Client: The site on ribonuclease VapC from Burkholderiaceae mixes exposed hydrophobic side chains with charged ones, mostly acidic. How does a minibinder cover the greasy patches without stranding those charges away from water?

The target is: MTVAAPNRFAVDSNVVVYLFSNDAAKADKAEALMACERSNPVISTQVMNEVTLVVSRKMGLSWPEIESILEDVEVLCEVVPLTLEVHKEARRVAAHYGFRFYDSCIIAFALLNDCDVLYSEDMHHGQVIFDRLTVVNPFL

The 68-residue starting binder is: SLEDFVPDENVESAAAGFRAFRASPEYERSLRAVRDARRGGDPAAPAKIRRYFAWLKSYLGRRPPPPQ

Backbone model:
């Protein structure tokens, strides 16, 4: 007898940004993650902040229009706040692996939210963290 | 980090398409379908999500509009 547990995965900010971009190849790969049969992507409020910065700086949209993008992201993804406990785990990740601190925050977030995979373009593809989390570049 | 987030000119060029999509009846219909499917645990939620992006891609000029 097999009990299937849903895969739980996190995505980095670039994955979300590509959804709303004219880079068709990357947008299609990011869409496939949003339409995953097993689960919705998990993102942190730090990811929401980074998306907000990019769309506000680069799209020339009014705040109500930017809020529409963010609300669409909230519909597509599970958004979870960053906590002090995530920050503490990020310090441990950074000390152990030597990653940049903000990358360590996203990794720690994924670890503490029980993710099996973190999808990111900017980290080493195939890296396994504490024998629990695999970093995958979905654009390879 | 915010400093690592390099602006992408493809995002800049998408603004007009997204504005047009947001103003359309397809936007509200497709988004509501996704929201309702997720809240209800509908196994068709992935199909609703793909339809949302099909409309978005149409308004961005990347793909023809999906069937109604």
């Amino acid at each position: 007898m097999t009990v299937a547990a849903p895969n739980r995965f996190a995505v980095d900010s670039n994955v979300v940004v590509y959804l709303f971009s004219n880079d068709a190849a990357k947008a299609d790969k990011a869409e496939a993650l949003m339409a995953c049969e097993r689960s919705n992507p998990v993102i942190s409020t730090q990811v929401m902040n980074e998306v907000t910065l990019v769309v506000s700086r680069k799209m020339g949209l009014s705040w109500p229009e930017i809020e529409s993008i963010l609300e669409d992201v909230e519909v597509l993804c599970e958004v979870v706040p960053l906590t002090l406990e995530v920050h503490k785990e990020a310090r441990r990740v950074a000390a152990h692996y030597g990653f940049r601190f903000y990358d360590s925050c996203i990794i720690a977030f994924a670890l503490l939210n029980d993710c099996d995979v973190l999808y990111s373009e900017d980290m080493h593809h195939g890296q396994v963290i504490f024998d629990r989390l695999t970093v995958v570049n979905p654009f390879l | 980090s915010l400093e690592d987030f390099v602006p992408d000119e493809n995002v800049e060029s998408a603004a007009a398409g997204f504005r047009a999509f947001r103003a359309s009846p397809e936007y509200e219909r497709s988004l509501r379908a996704v929201r309702d499917a997720r809240r209800g645990g509908d196994p068709a939620a992935p199909a609703k999500i793909r339809r949302y992006f099909a409309w978005l891609k149409s308004y961005l000029g990347r793909r023809p509009p999906p069937p109604q």

Consultant: It offers three helices and their flanking loops, and we can compare each candidate with the working design, the best one so far. All structures and binding effects here are computed rather than measured, so they may be mistaken.

Client: Does N10D/F18L cost us anything in binding?

Consultant: No, predicted binding holds, and the start remains the working design. Binder D10 keeps a backbone hydrogen bond to target N22. In the first helix, L18 still touches target F20 but trades S68 and I69 for M59.

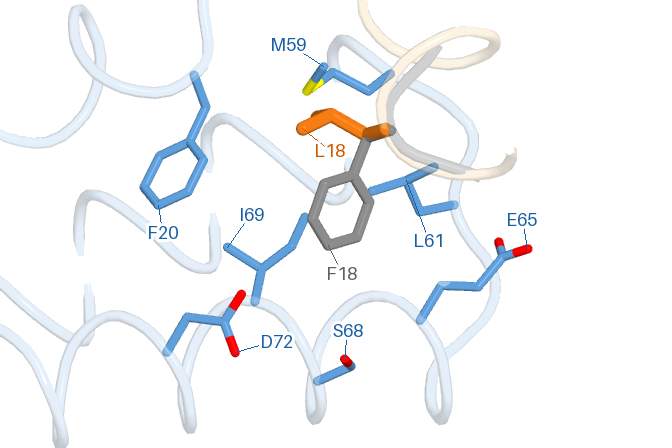
F18L near target F20, M59 and I69, with the old side chain gray, the new one orange and target residues blue. Only one of the repeated predictions is pictured each time, with dashes for its possible hydrogen bonds; the text counts only contacts that most of the models share.

Client: Does L31P/I49M improve on the working design?

Consultant: No, predicted binding declines. Binder P31 adds target L76 and binder M49 adds target E31, but the pose changes. Proline lacks a backbone amide hydrogen and may distort the second helix, though neither substitution is tested alone.

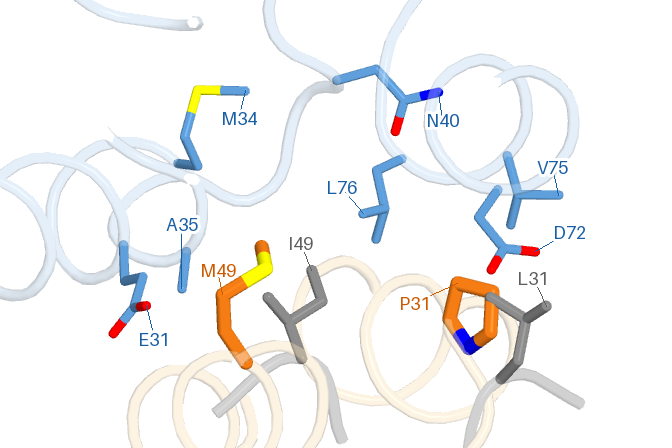
L31P and I49M beside target E31, M34, D72 and L76.

Client: Where does F5L/Y52F stand?

Consultant: Behind the working design, as modelled. In the third helix, binder F52 lacks the hydroxyl that bonds to target D72. In the N-terminal loop, L5 exchanges target S13 for Y18, and hydrogen bonds to target N22 disappear elsewhere. Any of these could contribute.

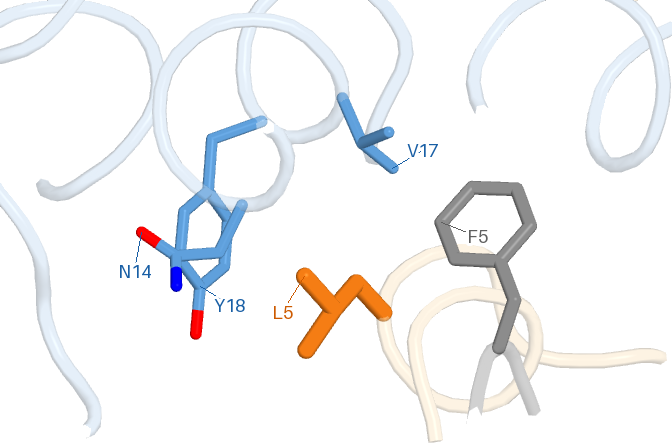
F5L by target N14, V17 and Y18, with the old binder laid onto the new pose.

Client: Is binding preserved, improved or reduced following R22L/R38K?

Consultant: Improved, by prediction, so this becomes the working design. Binder L22 still lies against target E65 and S68, without arginine's hydrogen bond to S68. Binder K38 keeps the bonds to the backbone of target V75 and L76. No contact is gained, so the reason is unclear.

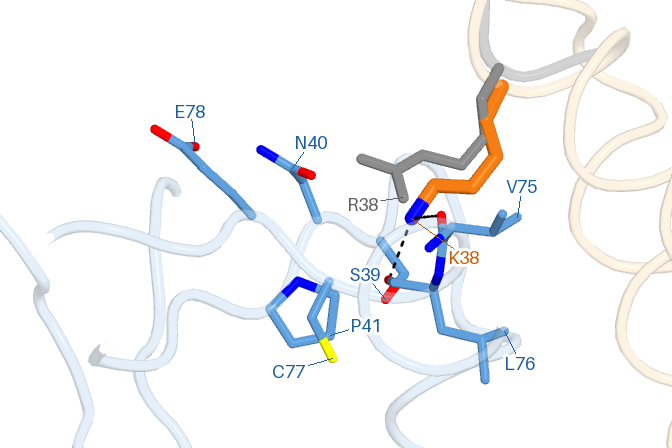
R38K near target N40, V75 and L76.

Client: Does N10Y/R35F disrupt association with the target?

Consultant: Yes, association is predicted to weaken. Binder Y10 retains target N22 and D23, and binder F35 rests on target V75 as arginine does. Beyond binder F5 leaving target S13, the contacts offer little explanation.

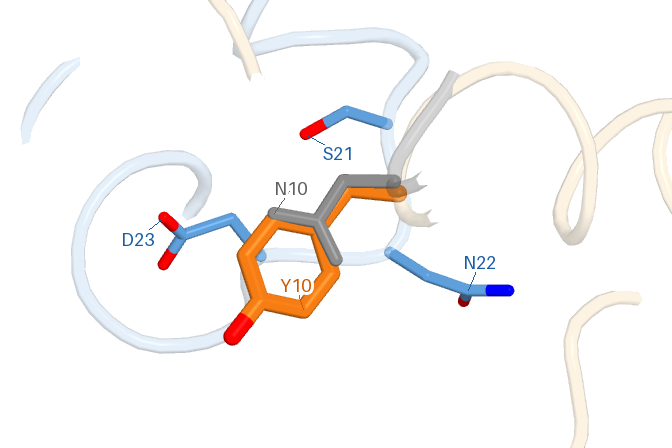
N10Y alongside target S21, N22 and D23.

Client: What's the likely effect of F53P?

Consultant: A large predicted loss in binding. Binder F53 nestles among target L19, E31, M34 and L76, whereas the proline candidate cannot be placed reliably. Proline probably both empties that patch and disturbs the third helix.

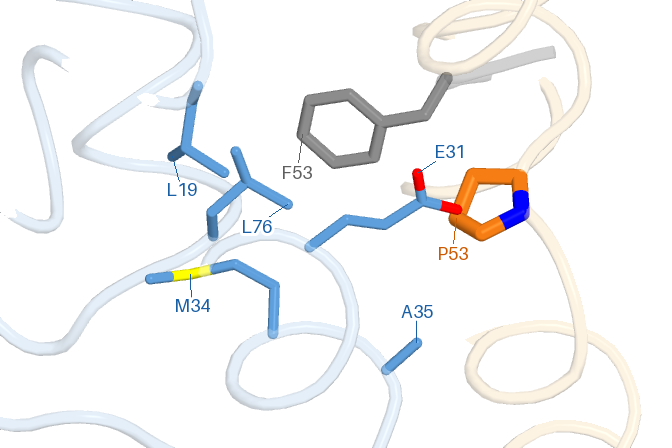
F53P laid onto the earlier pose, near target L19, E31, M34 and L76.

Client: Is there a binding cost to L56E/R62E?

Consultant: Yes, binding is expected to fall. Binder L56 only grazes target L19 and F20, while E56 brings a negative charge near target E31. Binder E62 touches target N22 but loses arginine's bond to the S21 backbone. Repulsion plausibly contributes.

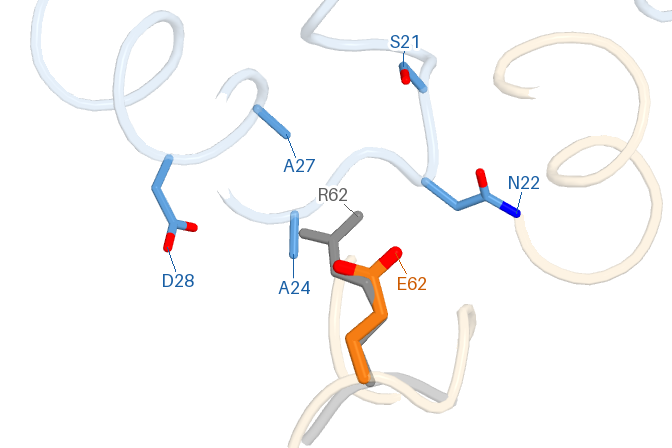
R62E near target S21, N22, A24 and D28.

Client: Compared with the working design, does R62I bind better?

Consultant: Yes, modelled binding improves, and R62I is carried forward. This C-terminal loop position also loses its bond to target S21 here, but keeps A24 and adds N22. Elsewhere, binder L56 meets target F20 and binder E3 pairs with target R100. A compact nonpolar side chain seems more useful here than that hydrogen bond.

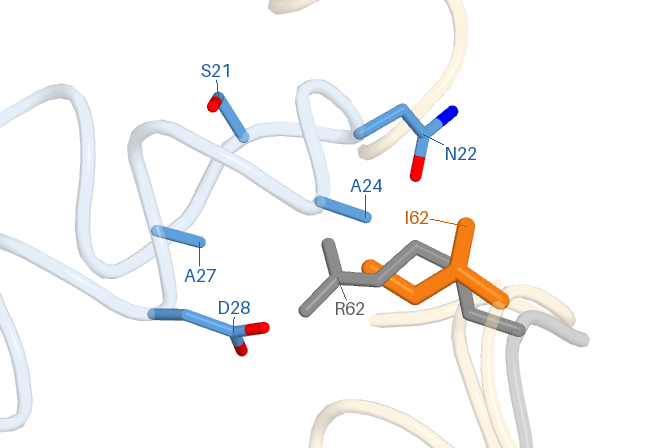
R62I beside target S21, N22 and A24.

Client: Where does L31M/R35K rank against that design?

Consultant: Level in predicted binding, so it is not adopted. Binder M31 covers target D72 and V75 as leucine does, and binder K35 stays on V75. These conservative swaps appear to do the same jobs.

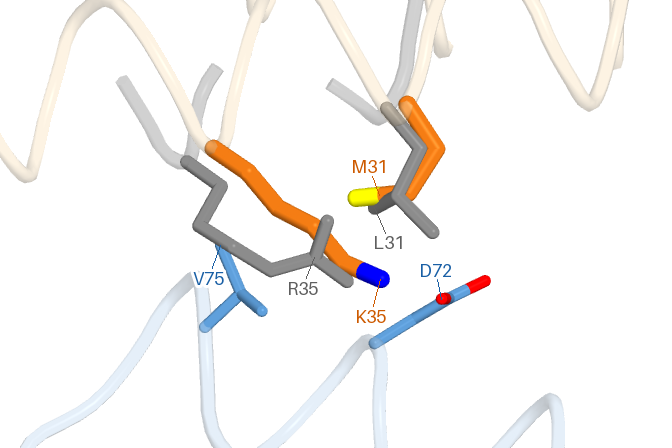
L31M and R35K facing target D72 and V75.

Client: Does L56I/L60V preserve, improve or reduce binding?

Consultant: Predicted binding is preserved, and the working design stays. In the third helix, I56 keeps leucine's contact with target F20, while V60 settles against target N22, which L60 only brushes.

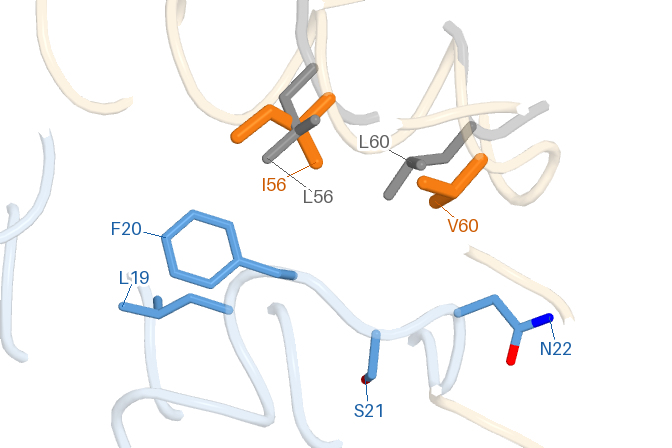
L56I and L60V near target F20 and N22.

Client: Does F5L alone disturb association?

Consultant: No, computed association is unaffected, and the substitution is left out. Binder position 5 moves from target V54 to N14, V17 and Y18, while the loop loses its salt bridges to target R100. Gains and losses may cancel. This also points toward Y52F in the earlier F5L/Y52F decline, although the background differs.

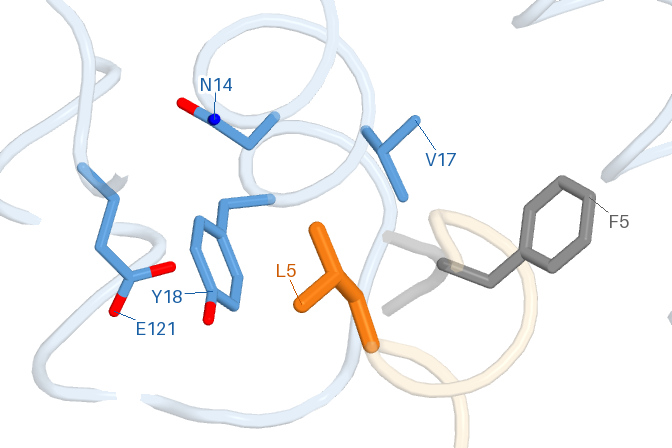
F5L near target N14, V17 and Y18, with the old binder overlaid on the new pose.

Client: What should we expect from Y27R/Y52R?

Consultant: A large loss in predicted binding. Both binder tyrosines hydrogen-bond to target D72 and lie against it. The arginines form salt bridges with it instead, and R27 also pairs with target E71. Opposite charge appears insufficient, perhaps because flexible, strongly hydrated arginines cannot reproduce the rings' fit.

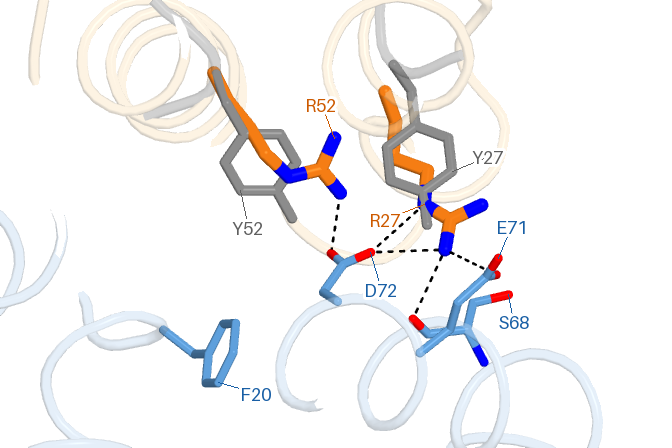
Y27R and Y52R around target S68, E71 and D72.

Client: Do we give up any binding with R19K?

Consultant: No, modelled binding holds, though R19 stays. In the first helix, lysine keeps the bond to the target G60 backbone and the contacts with L61 and E65. The salt bridge to E65 goes, which suggests it is dispensable.

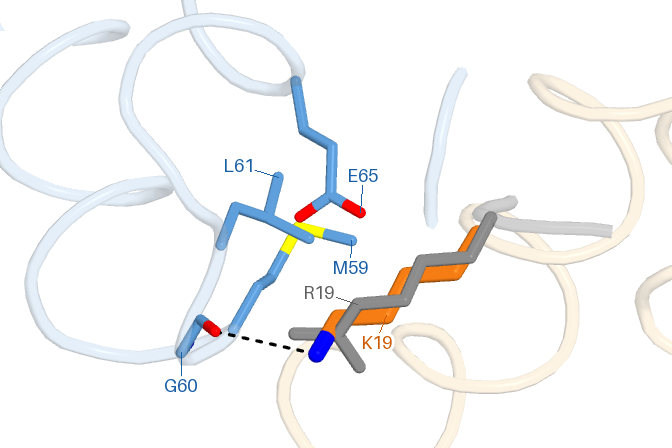
R19K beside target G60, L61 and E65.

Client: Is D4L/K57E an improvement on the working design?

Consultant: No, predicted binding declines sharply. Binder K57 forms salt bridges with target D28 and E31, and E57 confronts both with their own charge. That repulsion is a likely cause, but D4L also removes a salt bridge to target R100, so the blame may be shared.

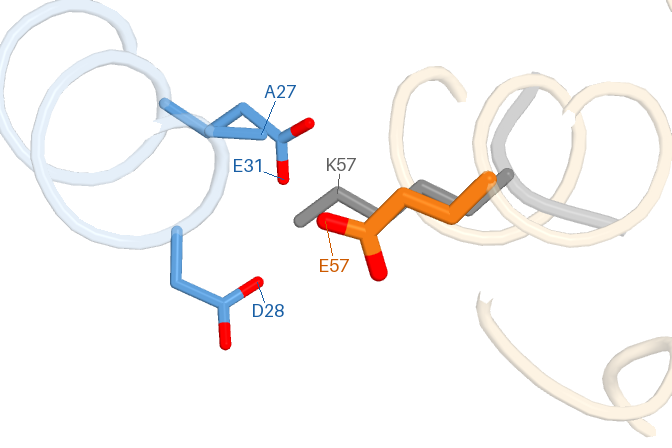
K57E facing target A27, D28 and E31.

Client: Where does F53R stand?

Consultant: Far behind, by prediction. The binder ring's contacts with target L19, E31 and L76 give way to no dependable pose. Arginine suits helices, so its failure alongside proline's suggests that the hydrophobic ring itself matters.

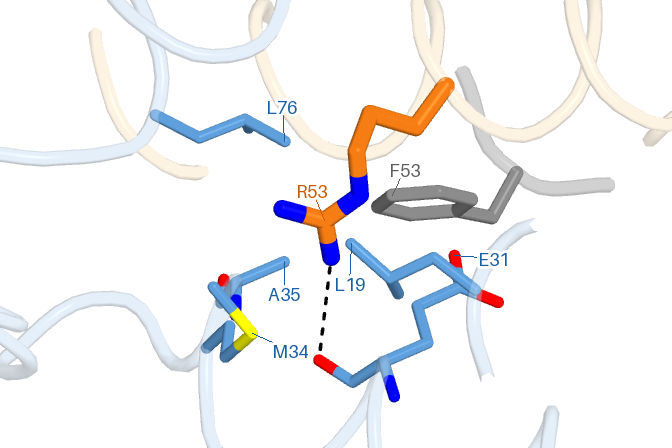
F53R placed on the earlier pose, among target L19, E31, M34 and L76.

Client: Following F5I/F18L, is binding preserved, improved or reduced?

Consultant: Improved in the predictions, and both substitutions enter the working design. Binder I5 leaves target V54 for N14, V17 and Y18. Binder L18 keeps target F20 and I69 and adds M59 and L61. Branched side chains may fit these surfaces better, but F5I is never tested alone and F18L comes out level when paired with N10D, so the credit belongs to the pair.

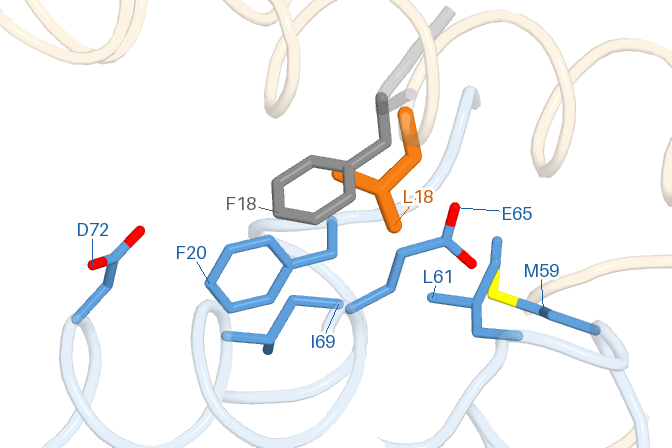
F18L among target F20, M59, L61 and I69.

Client: Does R35L/F53W disrupt association?

Consultant: Yes, modelled association weakens. Binder L35 stays on target V75, and W53 adds target F20 and M34 to phenylalanine's contacts. However, binder I49 loses target M34, and binder K38 loses its bond to target L76. The larger ring may crowd its neighbours, though R35L could also contribute.

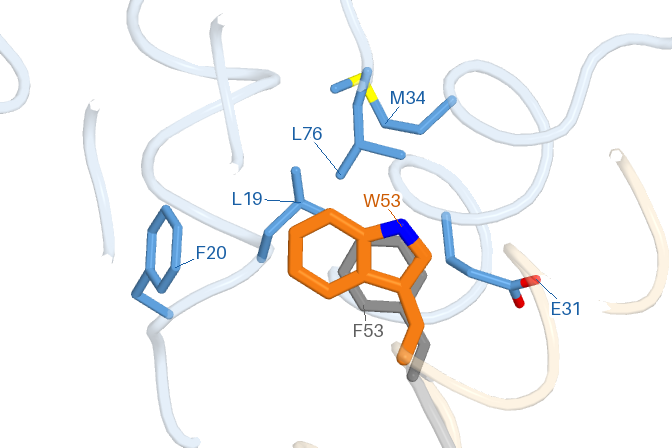
F53W against target L19, F20, E31, M34 and L76.

Client: What's the likely result of L22V/R63Q?

Consultant: No real change in predicted binding, so neither is kept. Binder V22 retains target E65 and swaps I69 for S68. Binder Q63 loses the salt bridge to target D28 and finds no lasting partner, suggesting that this loop bridge is not essential.

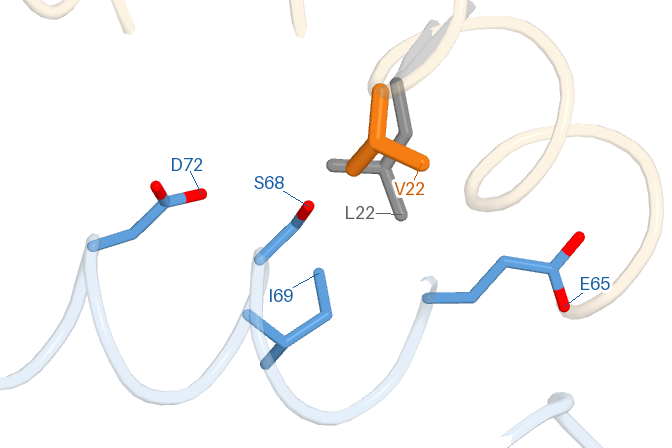
L22V near target E65, S68 and I69.

Client: Does R19L/Y52K cost us binding?

Consultant: Yes, computed binding drops. Binder L19 still touches target L61 and E65, but loses the G60 backbone bond and the E65 salt bridge. Binder K52 replaces tyrosine's hydrogen bond and packing at target D72 with a salt bridge. Either change could be responsible.

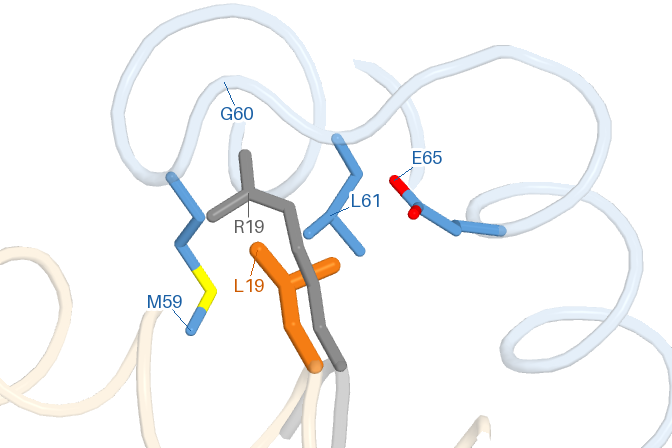
R19L beside target G60, L61 and E65.

Client: Which candidate is best overall?

Consultant: The one carrying F5I/F18L/R22L/R38K/R62I. It is predicted to bind far better than the start, with a confidently modelled interface.

Its sequence is: SLEDIVPDENVESAAAGLRAFLASPEYERSLRAVRDAKRGGDPAAPAKIRRYFAWLKSYLGIRPPPPQ

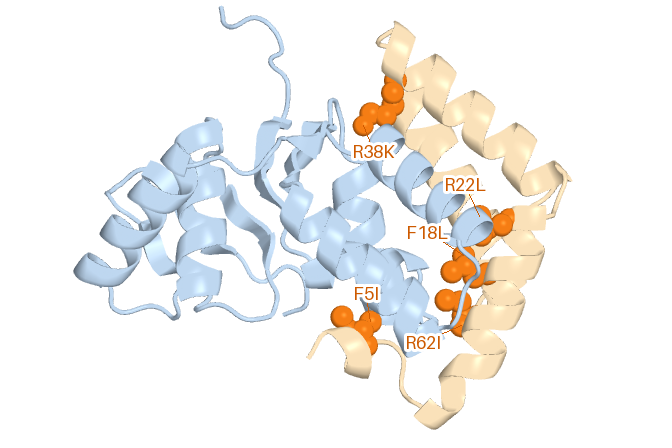
The final complex, with the target pale blue, the binder pale orange and side chains that differ from the start as orange spheres.

Client: What does this target want from a binder?

Consultant: The predictions favor phenylalanine at binder position 53, against target L19, E31 and L76. That is the clearest requirement. They also favor aliphatic side chains at binder positions 5, 18, 22 and 62, covering the target around V17, F20, I69 and A24 respectively, although only isoleucine at 62 shows a gain by itself.

Around those patches, they favor binder tyrosines at 27 and 52 for target D72, and lysine at 57 for target D28 and E31. Target backbone groups at G60 and L76 take hydrogen bonds from arginine or lysine at binder position 19 and lysine at 38.

They disfavor proline in the contacting helices, acidic side chains near target D28 and E31, and basic replacements for the tyrosines or F53, though much of that evidence comes from paired substitutions. A bigger ring or an extra salt bridge is no assurance of better predicted binding.